The target was the regulatory protein RecX from a Gemmatimonadales bacterium, a member of a family known for modulating the recombinase RecA. The site addressed on it was an almost entirely helical surface, and the binder was a nanobody (VHH) of 117 residues.

The target sequence was: MGLTLLHVDHPAALPDRASITALEPDPVRPATVHVWVDGRRFCTVPVEALRDAGLTVGSAVDRAAAAELGRAADREAAFRTALRALERRAFSANDLARRLVRKGHPPQAVDHAIERLNAVGLLDDARYAAQFVEVYSARGRGPVRLRADLRRRGVGSDVIDRALAEQFPPGTDLKAQTVALAKKRAAQLGDLSHGVKRRRLLAYLARRGFRGSEVLEAVNEVLMQPASGSDS

The starting nanobody sequence was: QWQLVESGGGLVQAGGSLRLSCTASGFTVSTEVMGWYRQTAGNEREWVAFIFRLGFTIYADSVKGRFTISRDNAKNTVYLQMNSLKPEDTAVYYCAAFDSFTGGESWGQGTPVTVSS

Residues were numbered sequentially along each chain, without an antibody numbering scheme. The site combined nonpolar target residues, including Ala97, Val101, Pro107 and Ile114, with charged ones such as Arg71, Arg98, Asp111 and Glu115. Each design was made from the best one so far, termed the parent, and compared with it. All structures and effects on binding were computed, and none was tested by experiment.

The I58W variant was predicted to associate with the target far less readily than its parent, the starting nanobody. Ile58, in the binder's CDR2 loop, had rested against target residues Asn94, Ala97, Arg98 and Val101. With tryptophan there, the complex could not be modeled reliably, so no new contacts could be assigned. The indole ring was probably too large for a space that isoleucine already filled, and Ile58 was retained.

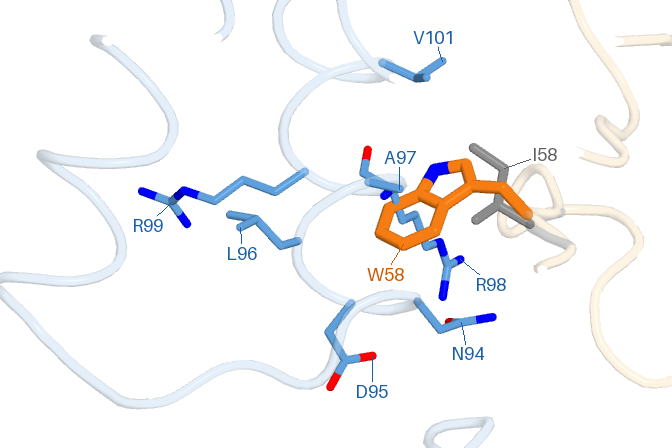
Close-up of I58W laid onto the parent's pose, with the old side chain in gray, the new one in orange and target residues, including Asn94, Ala97, Arg98 and Val101, in blue. Here and below, any dashes link polar atoms that lie close in one sampled model; the text follows the consensus of the predictions, so the two can differ.

Under F52L, also in CDR2, predicted affinity for the target held roughly steady. Phe52 had contacted target Val110 and Asp111, whereas leucine contacted Asp111 and Ile114. Nearby, binder Phe56 lost touch with target Ala97, and binder Ile58 with Asn94. A smaller hydrophobic side chain could apparently offer comparable packing in a different arrangement, but with no clear advantage the parent stood.

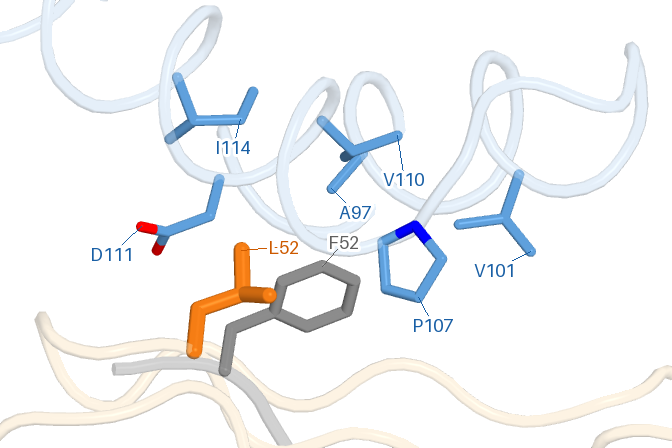
Close-up of F52L with target residues including Val110, Asp111 and Ile114.

Introducing F56I gave an improvement in predicted binding. Phenylalanine at this CDR2 position had lain against target Asn94, Ala97 and Ile114, and isoleucine lay against Ala93 and Asn94. Its neighbors in the loop gained contacts, Phe52 with target Ala97 and Leu54 with target Asn118. This suggested that the compact, branched side chain let the loop as a whole settle more closely onto the helices. The design became the parent.

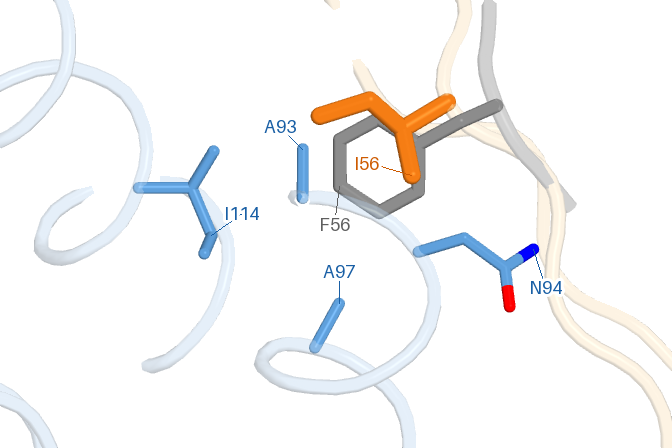
Close-up of F56I with target Ala93, Asn94, Ala97 and Ile114.

The binder bearing V33L, in CDR1, was expected to engage the target less tightly than the parent. Leucine preserved the valine's contacts with target Pro107 and Asp111 and added Gln108, while binder Leu54 reached Ile114. However, binder Phe50, Ile58 and Phe98 parted from target Val101, Asn94 and Pro107, respectively. The longer side chain may have gained its own contact by displacing the surrounding interface, and the change was dropped.

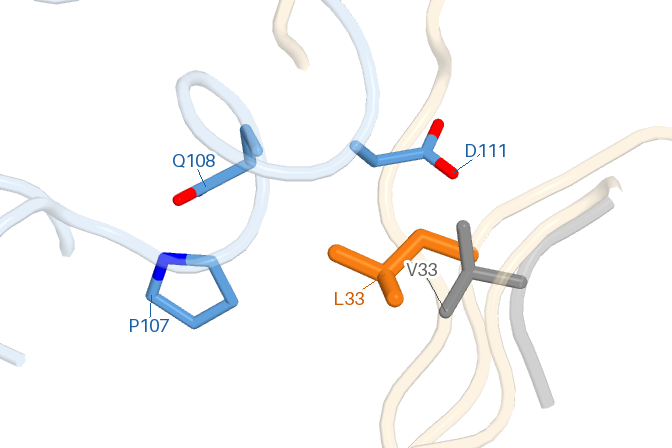
Close-up of V33L with target Pro107, Gln108 and Asp111.

The F98T variant, altered in CDR3, was computed to associate less readily than the parent. Phe98 had packed against target Pro107, whereas threonine met Gln108. Binder Phe50 also lost its contact with target Val101, and binder Gly103 its backbone hydrogen bond to Gln108. Aromatic rings pack well against proline, and a small polar side chain probably could not replace that surface. Phe98 was kept.

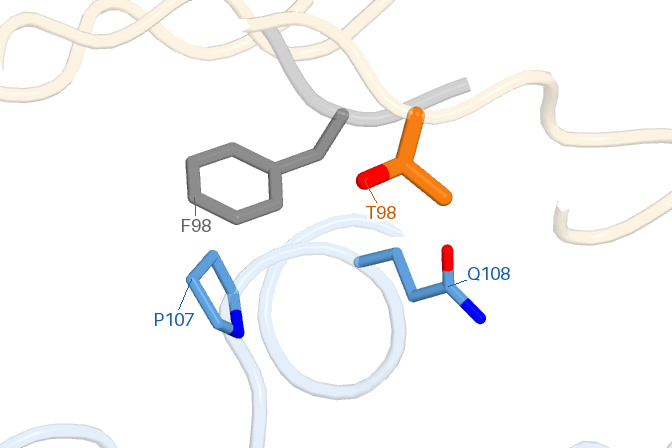
Close-up of F98T with target Pro107 and Gln108.

Under T102S, modeled affinity stayed about level. Both threonine and serine at this CDR3 position formed a backbone hydrogen bond with target Arg71. Since that bond survived, the methyl group that distinguishes the two residues appeared to contribute little. The parent was unchanged.

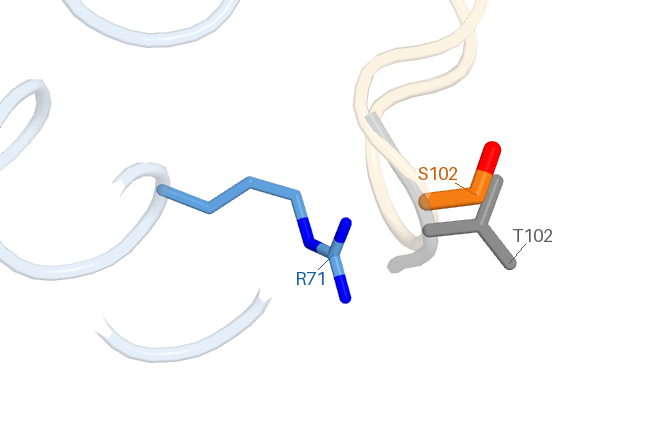
Close-up of T102S with target Arg71.

Introducing I56A brought a decline in predicted binding. Isoleucine had packed against target Ala93 and Asn94, but alanine only grazed Asn94. Taken with F56I, this argued against a simple preference for smaller residues and pointed to an intermediate size, with enough nonpolar surface to reach the helix but less bulk than phenylalanine. Ile56 remained.

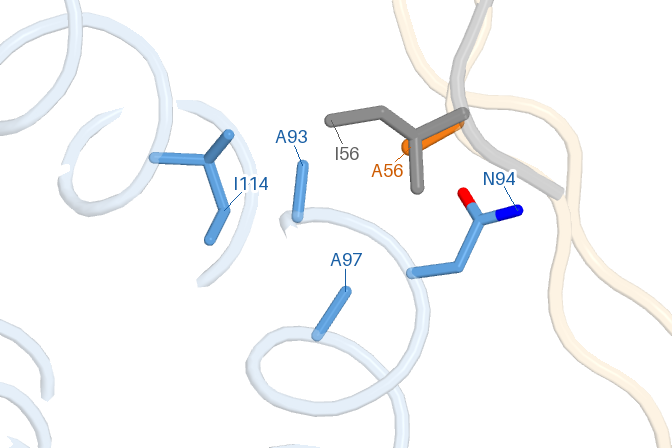
Close-up of I56A with target Ala93, Asn94, Ala97 and Ile114.

The binder bearing V33K was predicted to engage the target far less tightly than the parent. Valine had sat against target Pro107 and Asp111, and no dependable bound arrangement emerged for the lysine variant. Although lysine could in principle pair with Asp111, its length and the cost of burying its charge probably outweighed any attraction. As with leucine, the result was consistent with limited room, and valine was kept.

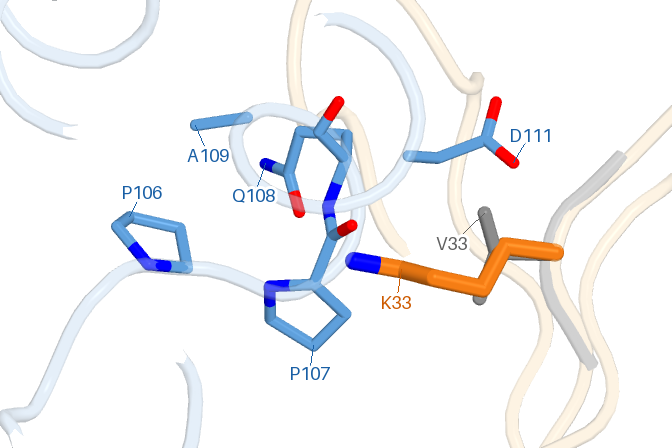
Close-up of V33K laid onto the parent's pose, with target residues including Pro107, Gln108 and Asp111.

The Y59D variant was predicted to associate more readily than the parent. Tyr59, in CDR2, had made only glancing contact with target Arg98, whereas aspartate formed both a backbone hydrogen bond and a salt bridge with it. A small acidic residue was a chemically reasonable partner for arginine, although this design alone could not separate the effects of charge, hydrogen bonding and removal of the ring. The change was carried forward alongside F56I.

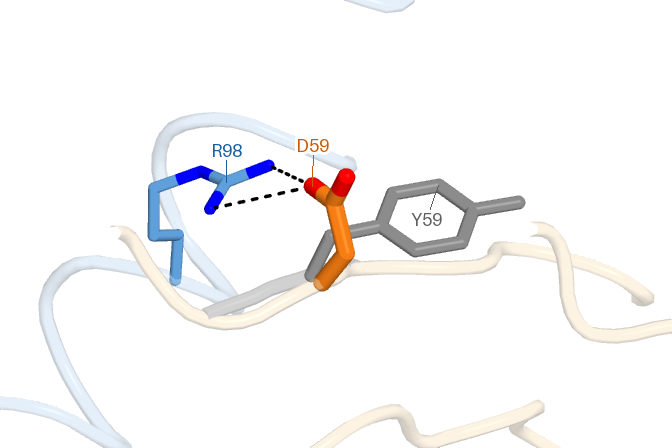
Close-up of Y59D with target Arg98.

Under V33L, now made in the parent containing Asp59, computed affinity went down again. Valine had contacted target Asp111 in this background, and leucine exchanged that contact for Pro107 and Gln108. Binder Phe50, Phe52 and Phe98 lost their packing against target Val101, Ala97 and Pro107, respectively, and binder Lys64 came near the similarly charged target Arg102. The recurring losses at Phe50 and Phe98 supported the inference that extra bulk here disturbed neighboring aromatic residues. The change was not adopted.

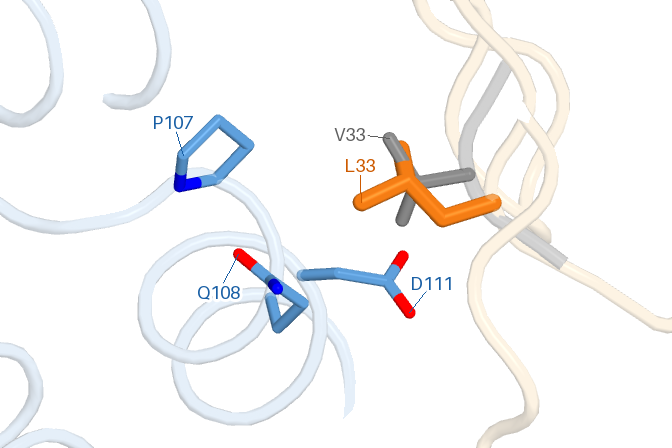
Close-up of V33L with Pro107, Gln108 and Asp111 of the target.

Introducing G103F produced a large improvement in predicted binding. Glycine at this CDR3 position had offered only a backbone hydrogen bond to target Gln108. Phenylalanine preserved that bond and packed against target Arg71, Gln108, Ala109 and His112. In addition, binder Gly104 gained a backbone hydrogen bond to Gln108 and binder Leu54 reached Ile114, although Ile56 lost contact with target Asn94. The ring probably filled an unoccupied patch, where the flat groups of arginine, glutamine and histidine could suit an aromatic partner despite their polarity. This design became the parent.

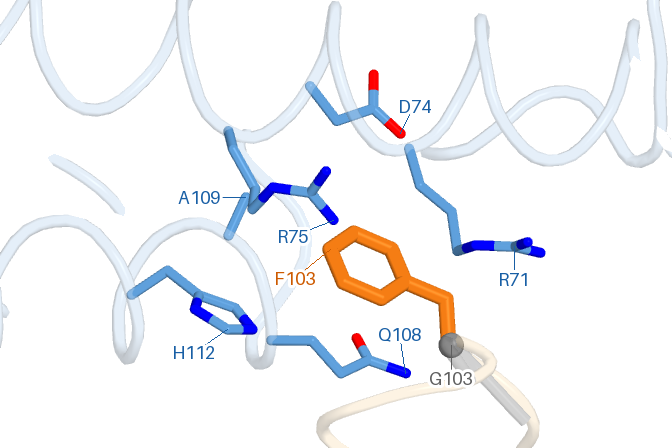
Close-up of G103F with target residues including Arg71, Gln108, Ala109 and His112.

The binder bearing F103T was expected to engage the target far less tightly than this parent. Of the phenylalanine's target contacts, threonine retained only Arg71, losing the packing against Gln108, Ala109 and His112 and the hydrogen bond to Gln108. The contacts recently gained by binder Leu54 and Gly104 also disappeared. Merely having a side chain here thus seemed insufficient, and the benefit more likely lay in the reach and breadth of the ring. Phe103 was retained.

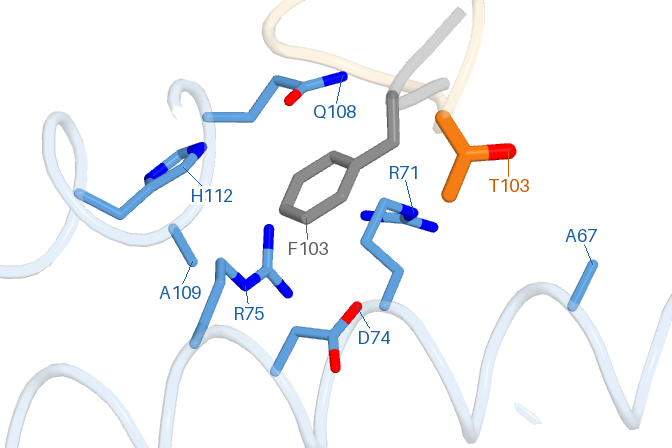
Close-up of F103T with target residues including Arg71, Gln108, Ala109 and His112.

The D59S variant was modeled as associating about as readily as the parent. Serine gave up the salt bridge with target Arg98 but kept the backbone hydrogen bond. This qualified the interpretation of Y59D, because the negative charge appeared dispensable, at least with Phe103 present. What aspartate and serine shared, and tyrosine lacked, was small size and the backbone bond, making these the likelier source of the earlier gain. Asp59 stayed in place.

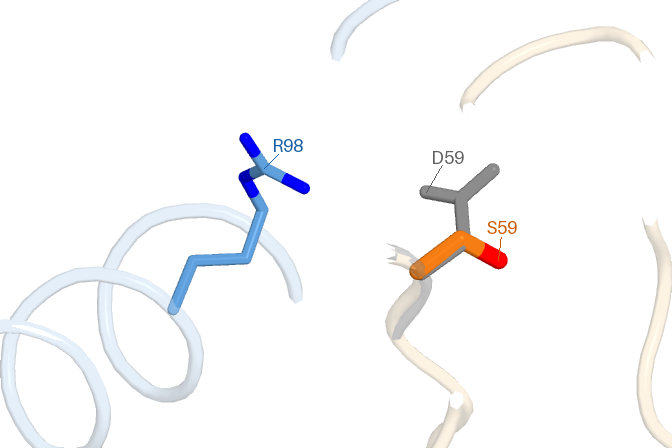
Close-up of D59S with target Arg98.

Under F50M, in CDR2, predicted affinity was essentially unchanged. Methionine lay against target Val101 and Pro107, just as phenylalanine had. This nonpolar patch seemed to accept a flexible hydrophobic chain as well as an aromatic ring, and the parent kept Phe50.

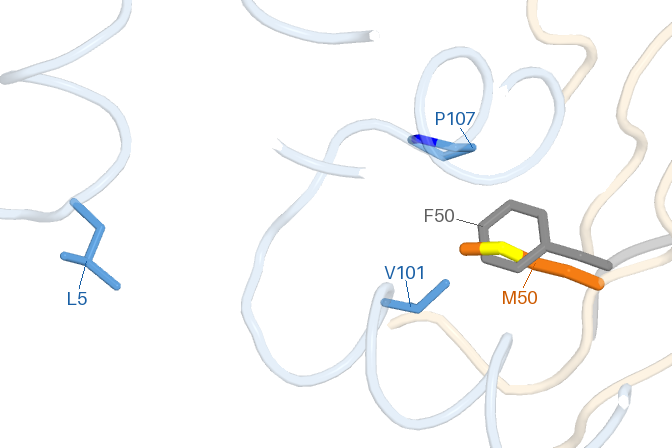
Close-up of F50M with target Leu5, Val101 and Pro107.

Introducing D99H caused no appreciable shift in computed binding. Aspartate and histidine at this CDR3 position each only brushed target Gln108, which probably explained why a change of both charge and shape mattered so little. The change was not carried forward.

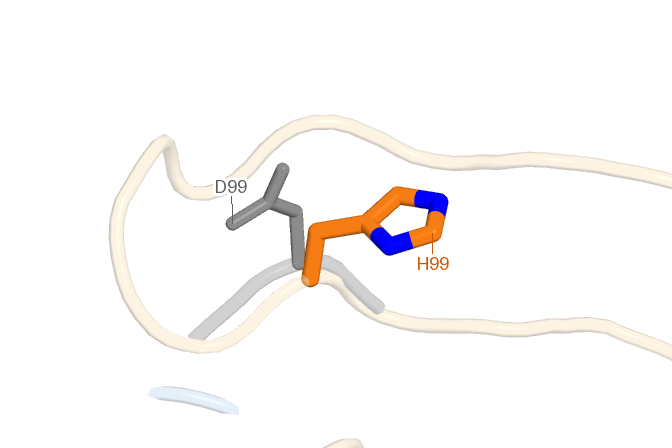
Close-up of D99H, with no target residue near enough to be drawn.

The binder bearing E105D was predicted to engage the target about as tightly as the parent. Neither glutamate nor aspartate at this CDR3 position made a persistent contact with the target, so shortening the acidic side chain had no evident interaction to alter. The parent was again retained.

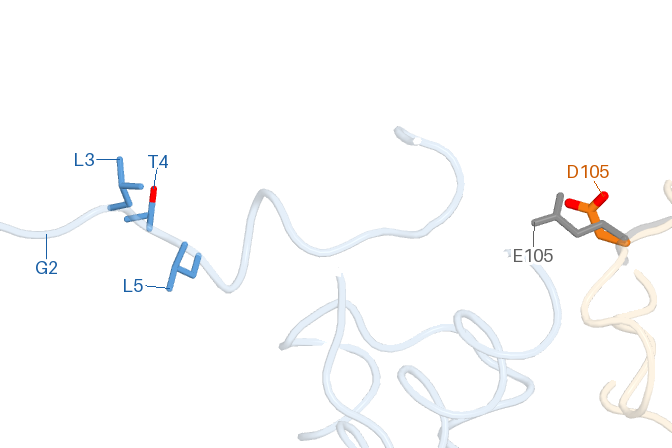
Close-up of E105D with target Gly2, Leu3, Thr4 and Leu5.

The best design overall combined F56I, Y59D and G103F. It was predicted to bind far better than the starting nanobody, and its interface was modeled with confidence.

Its sequence was: QWQLVESGGGLVQAGGSLRLSCTASGFTVSTEVMGWYRQTAGNEREWVAFIFRLGITIDADSVKGRFTISRDNAKNTVYLQMNSLKPEDTAVYYCAAFDSFTFGESWGQGTPVTVSS

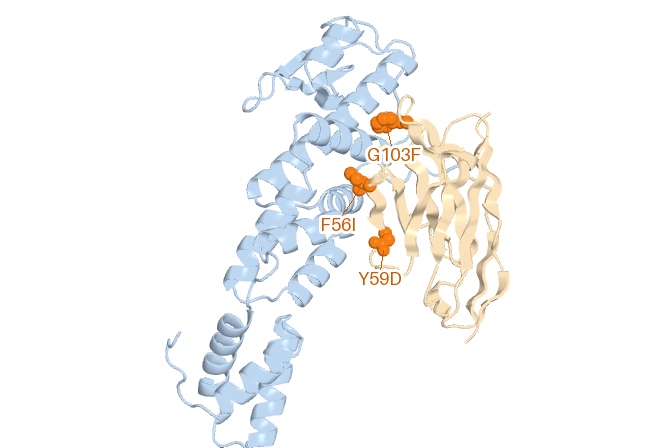
The whole final complex, with the target in pale blue, the binder in pale orange and the side chains introduced by F56I, Y59D and G103F as orange spheres.

Taken together, the predictions favored a binder that fitted CDR2 closely against the target helices and supplied aromatic surface from CDR3. In CDR3, they favored phenylalanine at position 103, against target Arg71, Gln108, Ala109 and His112, and at position 98, against Pro107. In CDR2, they favored medium-sized, branched hydrophobic residues at positions 56 and 58, and a small residue at 59 that allowed a backbone hydrogen bond to target Arg98. Positions 50 and 52 tolerated the nonaromatic hydrophobic replacements tried, while valine was preferred at position 33 in CDR1. Binder Arg53 formed salt bridges with target Asp111 and Glu115, and framework Trp47 and Asp61 met target Val101 and Arg98, but these binder residues were never varied and their importance remained unknown. The changes at positions 99, 102 and 105 made little difference. The predictions argued against added bulk at positions 33 and 58, lysine at 33, and small side chains at 56, 98 and 103.